# Shaping a nanobody against an Actinomyces DUF3168 protein

A glutamate on a helix stands out in a site made largely of small or nonpolar residues. It belongs to the target, a DUF3168 domain-containing protein from Actinomyces, and the binder facing it is a nanobody of 116 residues. All structures and outcomes here come from computation, and none from experiment.

Target sequence: MTATPRAVDAKEILLTWLTDQVSVPVVSTRPDNKDAPATFVRLLLTGGTGRHDRALHTTQLTIDSYAPTTAAAVELALAVDAAVHGAVAGLSPVVRVSGTSPSESPDPDTTSARATATYQITTRLLT

Starting nanobody: EVQLVESGGGLVQAGGSLRLFCAASGFDISTFITAWLRQAPGKRREWVALIFSGGVTSYADSVKDRFTISRDNAKNTVSLQMNSLKPEDTAIYFCARGSSPEQGLWGQGTQVTVSS

The predicted pose of the binder on its target:
Amino acid sequence: MTATPRAVDAKEILLTWLTDQVSVPVVSTRPDNKDAPATFVRLLLTGGTGRHDRALHTTQLTIDSYAPTTAAAVELALAVDAAVHGAVAGLSPVVRVSGTSPSESPDPDTTSARATATYQITTRLLT
Amino acid sequence: EVQLVESGGGLVQAGGSLRLFCAASGFDISTFITAWLRQAPGKRREWVALIFSGGVTSYADSVKDRFTISRDNAKNTVSLQMNSLKPEDTAIYFCARGSSPEQGLWGQGTQVTVSS
Repeated sequence: MTATPRAVDAKEILLTWLTDQVSVPVVSTRPDNKDAPATFVRLLLTGGTGRHDRALHTTQLTIDSYAPTTAAAVELALAVDAAVHGAVAGLSPVVRVSGTSPSESPDPDTTSARATATYQITTRLLT
Repeated sequence: EVQLVESGGGLVQAGGSLRLFCAASGFDISTFITAWLRQAPGKRREWVALIFSGGVTSYADSVKDRFTISRDNAKNTVSLQMNSLKPEDTAIYFCARGSSPEQGLWGQGTQVTVSS
């Protein structure tokens, strides 16, 4: 008799993955700031379809890329996009990634530019 | 052959200066994000500075106002000018093309040692 398998914490494994893949700070909470860094990446857990297909789970992550200019923020977001899609090959238990192209998304609370993309991350359940 | 090669490391006294170079071959360095990272013994690799393809720069708080990253498109190089060096700046310094490891490119590193 086997225990019911658990879903992985996709946000935590993607945070670790992206920290190794991109050359800027990657965080899960907004930096405490008066003086947030001009360049960083932030991950938010924003939903997902949950368990499906007996052995799979899909998590939605929204990823914000901050940089000094809009063009730089989009460039950073595209580098992040390559790293997130690279998780299919490079980060077990990730089996599928789909997402949106980055969109410009000004943050009125900062002077840094921001680009945002949303990803569906499908993982195998833990056994 | 696509390559990044770091140079310019060495031993310097605290308060001194050093200039590092990252030479790219096989691709145009101006079309990518280029970063300097460093790794001290027993510590994780940390971000130092980066330059975007359009020339915008950004720095870690620990090196802001002391280090300057720049790019020479004609020589296909990125450099890091390090001023007011401190012993805690001692590390192996790497330049990297900012993409995933499967598509990323890293140099072999250059040692910087700052003595008190």

Numbering runs sequentially along each chain, without an antibody scheme. The glutamate is target E75. At the start, binder I33 and F52 rest against it, and binder S53 hydrogen-bonds to it. Elsewhere, binder S58 hydrogen-bonds to target T39, and framework W47 lies along target S23, V24 and P25. Each candidate is made from the best design so far, the incumbent, and compared with it.

## Candidate 1: G54F and T57Y

What happens when G54F and T57Y put aromatic rings into CDR2?

Prediction: The candidate is far less likely to bind, by the model. In the incumbent, binder G54 only grazes target E75, and binder T57 grazes target P68. The mutant cannot be placed reliably on the target. Crowding or the loss of glycine's flexibility could be responsible, but neither mutation can be singled out.

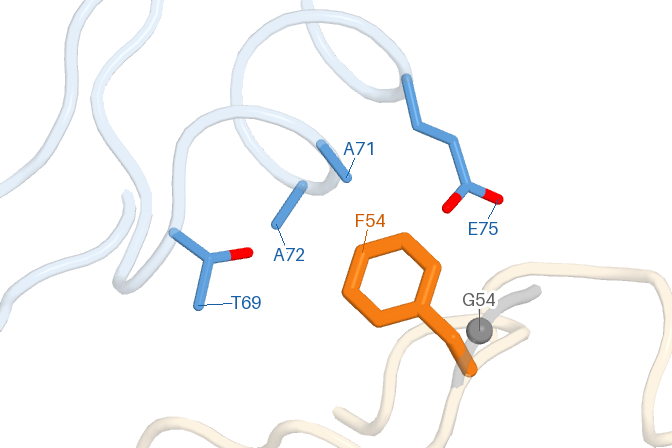
G54F beside target T69, A71, A72 and E75, with the old residue gray, the new one orange and the target's residues blue. Here and below, any dashes link polar atoms that lie close in one sampled model; the discussion ignores those that don't recur across predictions.

## Candidate 2: S99P

How does the nanobody respond to a proline in CDR3, S99P?

Prediction: Predicted affinity rises, and S99P is carried forward. Binder S99 hardly reaches target Q21, whereas the proline sits against L76 and A79 on a target helix. Binder V56 also gains contact with target T69. A nonpolar ring plausibly suits this hydrophobic patch better than a hydroxyl, and it may stiffen the loop.

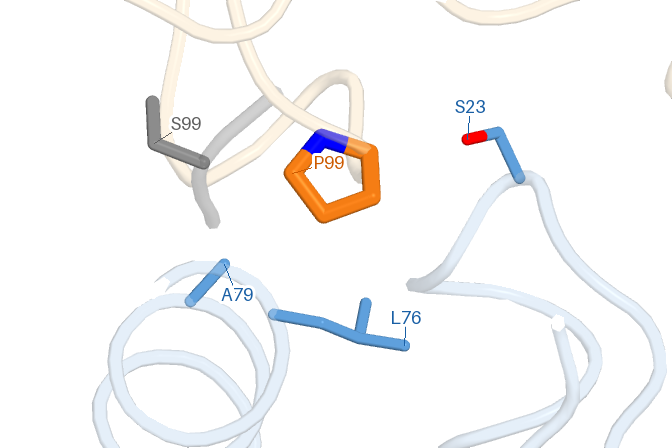
S99P near target S23, L76 and A79, with the old binder laid onto the new pose.

## Candidate 3: A35L and S58D

What comes of pairing A35L in CDR1 with S58D in CDR2?

Prediction: This is a better predicted binder, and it becomes the incumbent. Binder L35 presses on target S23, which alanine only brushed. Binder D58 keeps serine's hydrogen bond to target T39, adds bonds to the backbone of A38 and T39, and packs against both residues and P68. A carboxylate is well suited to accepting bonds from a loop's backbone NH groups, although the gain belongs to the pair of mutations.

Meanwhile, binder W47 trades target S23 for P37, binder D61 meets target D35, and binder P99 leaves target L76.

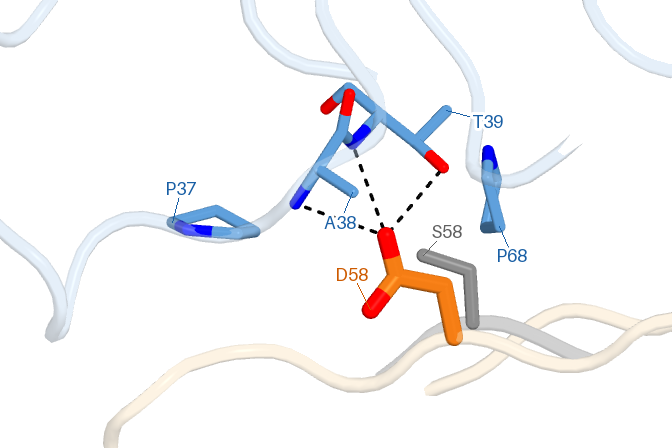
S58D with target P37, A38, T39 and P68.

## Candidate 4: P99F

Does a larger ring in CDR3, P99F, make a difference?

Prediction: The candidate is about level by the score, so P99 stays. Phenylalanine touches target V22 and A79, just as the incumbent's proline does, while contacts elsewhere with target P68, T69 and A83 lapse. Either nonpolar ring seems adequate here.

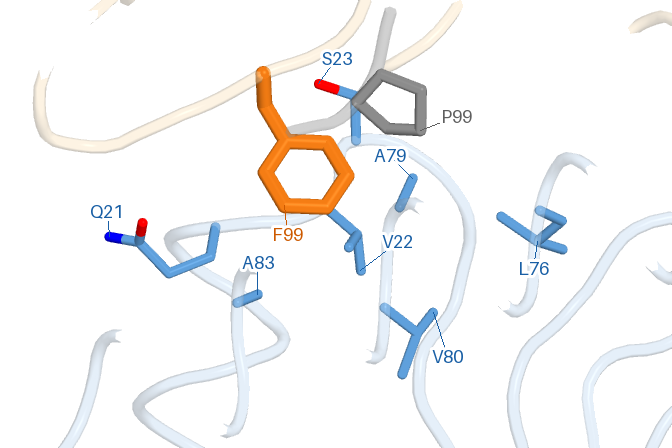
P99F among target residues including V22, L76, A79 and A83.

## Candidate 5: G98L

What follows when G98L gives a CDR3 glycine a side chain?

Prediction: Predicted affinity increases, and G98L joins the incumbent. Binder G98 has no stable contact, but leucine reaches target V22. Covering this nonpolar side chain apparently outweighs the packing lost between binder L35 and target S23, binder V56 and target T69, and binder P99 and V22 itself.

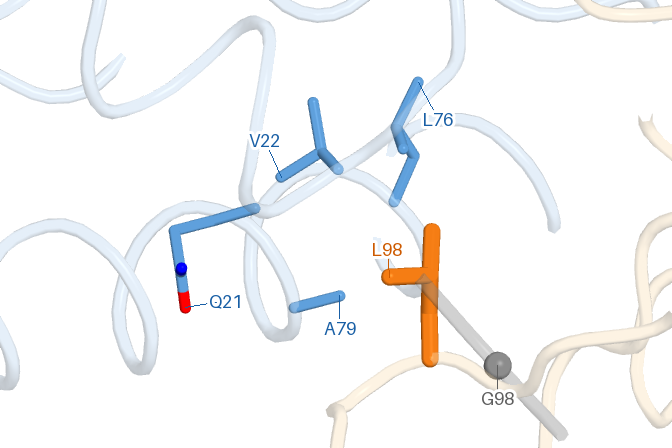
G98L with target Q21, V22, L76 and A79.

## Candidate 6: D58I

How does D58I, exchanging a CDR2 charge for a branched hydrocarbon, fare?

Prediction: It is far inferior by the score. Binder I58 still fits against target A38, T39 and P68, but the aspartate's hydrogen bonds to A38 and T39 vanish. Binder W47 and L50 also lose target P37 and T39, respectively. Isoleucine probably covers the loop's polar groups without giving them a partner.

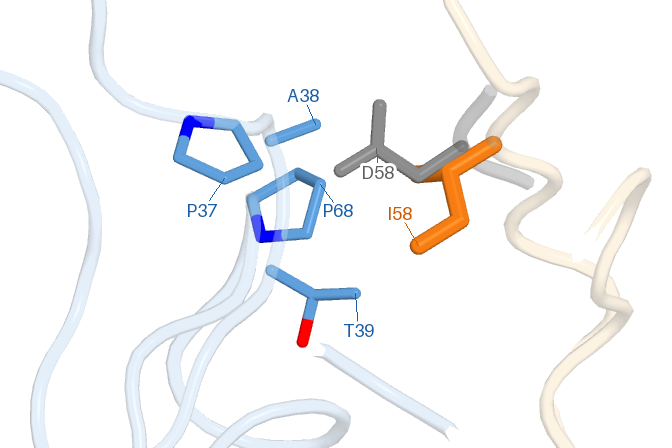
D58I beside target P37, A38, T39 and P68.

## Candidate 7: L35Y

What is the effect of L35Y at the end of CDR1?

Prediction: Predicted affinity falls steeply, and L35 is retained. In the incumbent, binder L35 only skims target V22, S23 and V24. Tyrosine makes firmer contact with S23, but the nanobody shifts on the target and its framework L37 loses that same serine. The ring seems too bulky for a space that accommodates alanine or leucine.

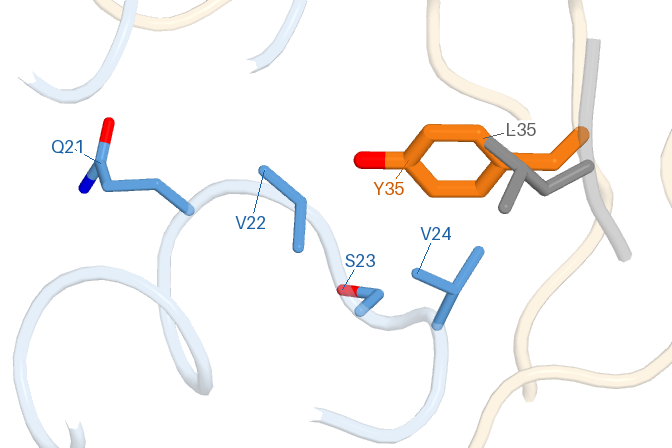
L35Y with target Q21, V22, S23 and V24.

## Candidate 8: T31N

Does T31N, a swap of polar residues in CDR1, matter?

Prediction: Predicted affinity is essentially unchanged, and the incumbent stands. Threonine and asparagine alike make only glancing contact with target E75, suggesting that this position is too peripheral for the swap to count.

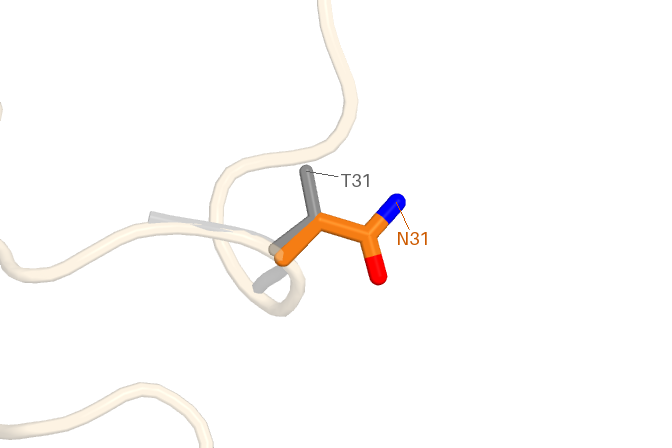
T31N, with no target residue near enough to be drawn.

## Candidate 9: F32H and S53N

What do F32H in CDR1 and S53N in CDR2 do together?

Prediction: They make a poorer predicted binder and are dropped. Binder H32 loses phenylalanine's faint touch on target E75, while binder N53 keeps serine's hydrogen bonds to E75 and adds packing. Binder L35 regains target S23, and binder S100 bonds to the backbone of target Q21.

However, binder W47 loses target P37, and binder D58 loses its bond to the backbone of target A38. These losses may outweigh the gains, but the share of each mutation is unknown.

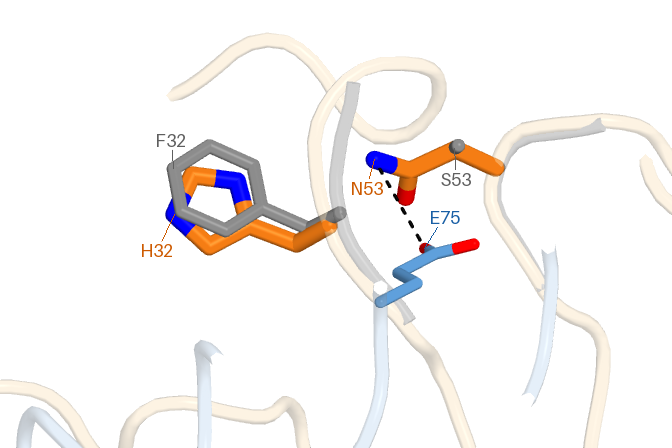
S53N and F32H with target E75.

## Candidate 10: F32Y

What if F32Y adds a hydroxyl to this CDR1 ring?

Prediction: The candidate is about as likely to bind as the incumbent, by the model, and is not adopted. Either ring only grazes target E75, and the hydroxyl finds no bonding partner on the target.

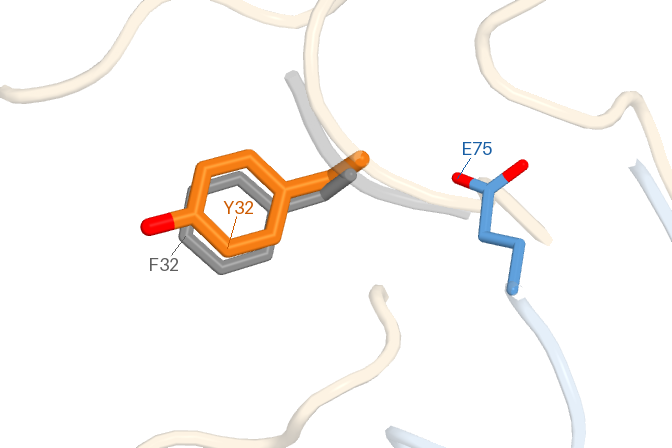
F32Y near target E75.

## Candidate 11: I33E and F52Y

How does I33E in CDR1 combine with F52Y in CDR2?

Prediction: The result is a far poorer predicted binder. In the incumbent, binder I33 leans on target E75, and binder F52 covers target A67, A72 and E75. The mutant has no dependable bound arrangement from which to read contacts. Repulsion between the new glutamate and E75 is plausible, though this pair alone cannot establish it.

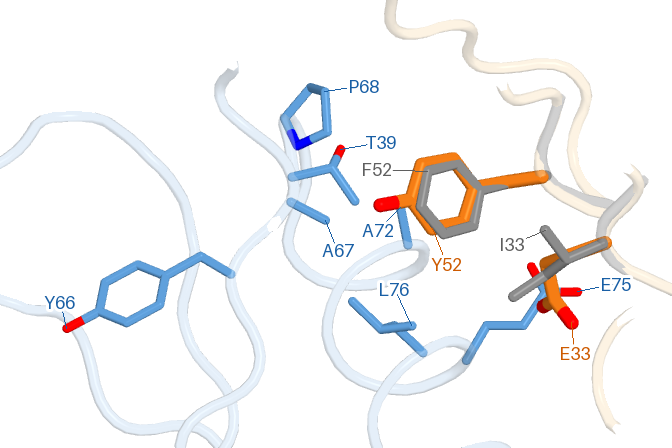
F52Y and I33E laid onto the earlier design's pose, near target residues including A67, A72 and E75.

## Candidate 12: E102D

Does shortening an acidic CDR3 side chain through E102D change anything?

Prediction: By the score, the designs are roughly tied, so E102 remains. Neither glutamate nor aspartate holds a lasting contact with the target, and the charge is conserved.

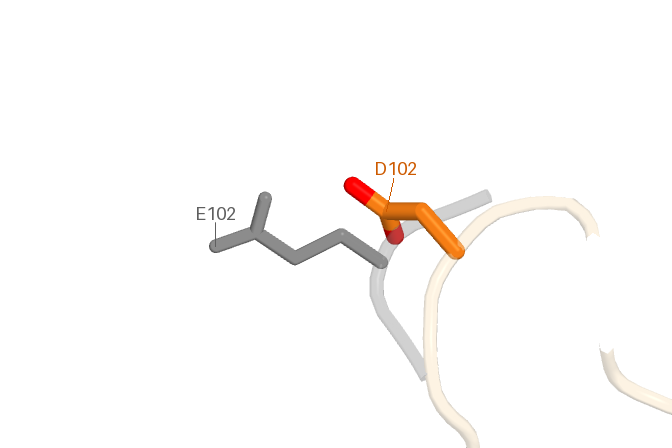
E102D, with no target residue close enough to show.

## Candidate 13: T31N and D58I

What happens when T31N in CDR1 accompanies D58I in CDR2?

Prediction: Predicted affinity decreases sharply. Binder N31 stays at the fringe of target E75. Binder I58 again gives up the hydrogen bonds to target A38 and T39, and binder W47 and L50 lose their hold on that loop. Since T31N alone is neutral and D58I alone is very costly, D58I is the likely cause.

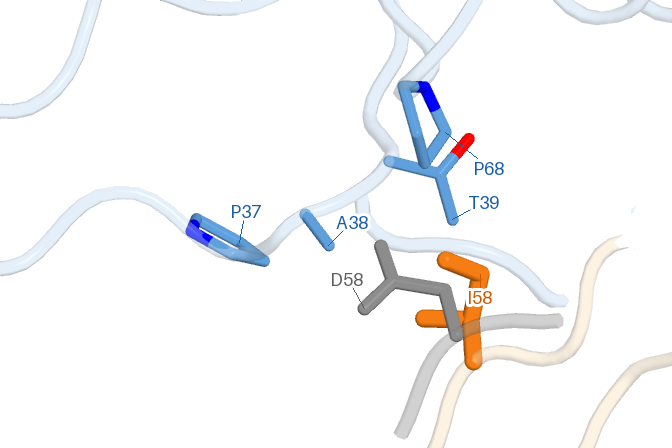
D58I facing target P37, A38, T39 and P68.

## Candidate 14: S53P

How does a proline in CDR2, S53P, compare with serine?

Prediction: It is inferior by the score. Binder S53 hydrogen-bonds to target E75 through both backbone and side chain. Proline has neither a backbone NH nor a hydroxyl, and merely rests against the glutamate.

Binder I33 gains target L76, but binder F52 loses target E75, and binder W47 and D58 lose target P37 and A38, respectively. Both the missing donors and these wider losses probably contribute.

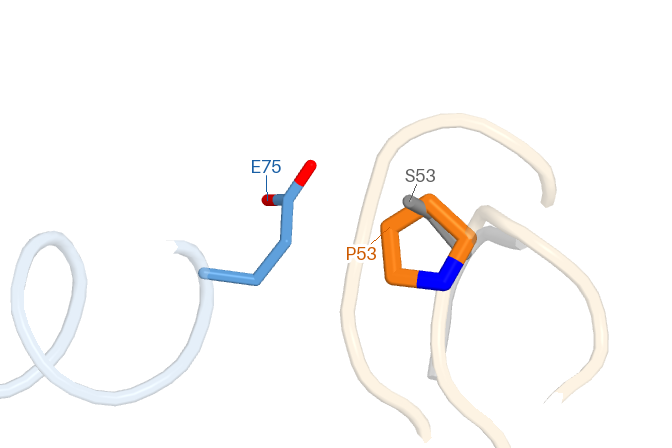
S53P beside target E75.

## Candidate 15: F52T

What does F52T, putting a small polar residue in place of a CDR2 ring, bring?

Prediction: The model makes this candidate less likely to bind. Binder F52 spans target A67, A72 and E75, whereas threonine reaches only A72. Binder V56 picks up target T69 and A72, binder W47 moves from target P37 to T39, and binder D58 loses its bond to target A38. The new contacts apparently cannot replace a broad aromatic face.

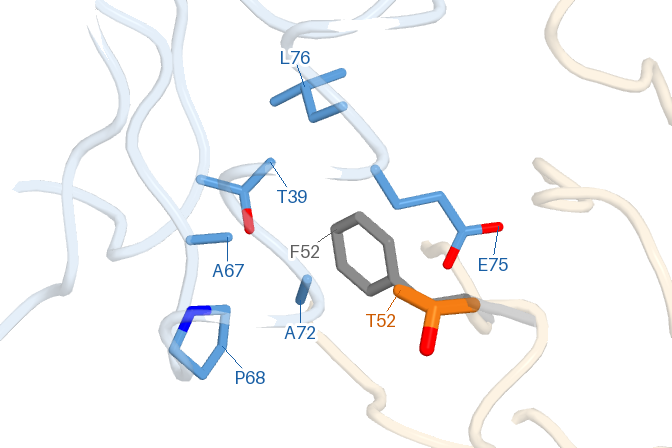
F52T among target residues including A67, P68, A72 and E75.

## Candidate 16: F32T

And what does the same exchange do in CDR1, as F32T?

Prediction: Predicted affinity holds about steady, and the incumbent is kept. Binder T32, like F32, scarcely meets target E75. Removing a ring seems to cost little where it covers so little of the target.

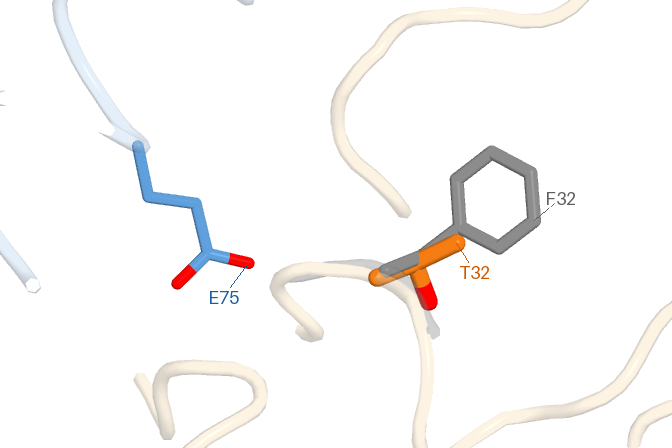
F32T near target E75.

## Candidate 17: D58L

How does leucine behave in CDR2 with D58L?

Prediction: There is a large fall in predicted affinity. Binder L58 lies against target A38, T39 and P68 without aspartate's hydrogen bonds. Binder L37, W47 and L50 lose target S23, P37 and T39, respectively. Leucine and isoleucine differ in shape yet fare alike, which points to the missing polar bonds.

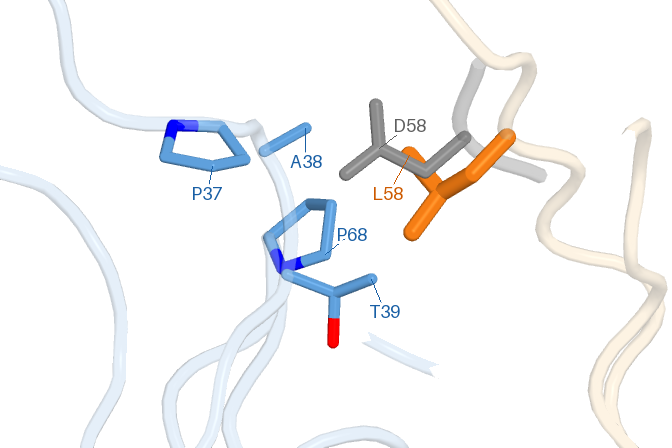
D58L with target P37, A38, T39 and P68.

## Candidate 18: F52Y

What does F52Y in CDR2 do by itself?

Prediction: It gives a comparable predicted binder, so F52 stays. Tyrosine preserves the contacts with target A67, A72 and E75, adds P68 and hydrogen-bonds to T39. The contacts do not explain why these additions bring no gain. The result does implicate I33E in candidate 11, either alone or through the combination.

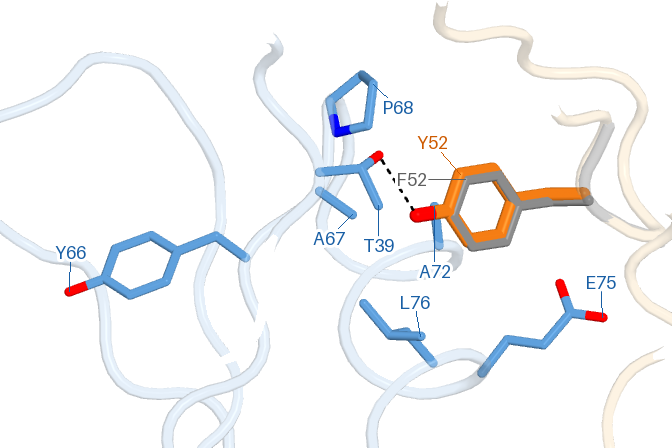
F52Y among target residues including T39, A67, P68, A72 and E75.

## What this target wants from a binder

The best design overall is candidate 5, carrying A35L, S58D, G98L and S99P. It is far superior to the start by the score, and its interface is modelled with confidence.

Final nanobody: EVQLVESGGGLVQAGGSLRLFCAASGFDISTFITLWLRQAPGKRREWVALIFSGGVTDYADSVKDRFTISRDNAKNTVSLQMNSLKPEDTAIYFCARLPSPEQGLWGQGTQVTVSS

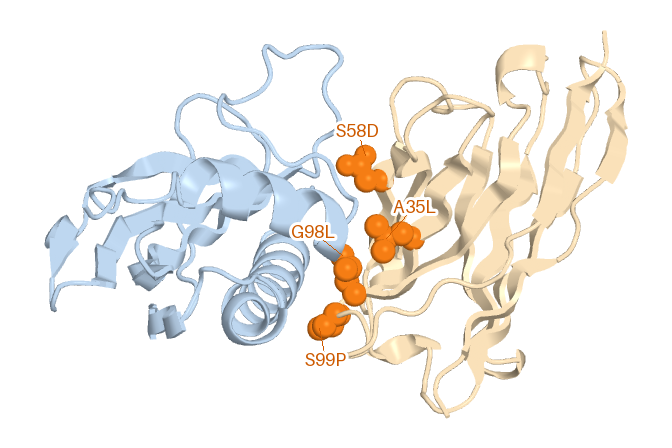
The final complex, with the target pale blue, the binder pale orange and the side chains that differ from the start as orange spheres.

The predictions favor hydrogen-bonding partners for the target's polar groups. The target loop at A38 and T39 is best served by aspartate at binder position 58. Target E75 suits serine at binder position 53, flanked by nonpolar I33 and an aromatic ring, phenylalanine or tyrosine, at 52.

They also favor nonpolar CDR3 side chains: leucine at 98 against target V22, and proline or phenylalanine at 99 against target A79. Binder L37, W47, L50 and V56 supply further packing, and binder D61 sits near the like-charged target D35, but none of these is varied. Binder positions 31, 32 and 102 are indifferent to the single mutations tried.

In the binder, the predictions argue against aliphatic residues at 58, tyrosine at 35, proline at 53, a small residue such as threonine at 52 and, probably, a negative charge at 33. The pairings G54F with T57Y and F32H with S53N are also disfavored.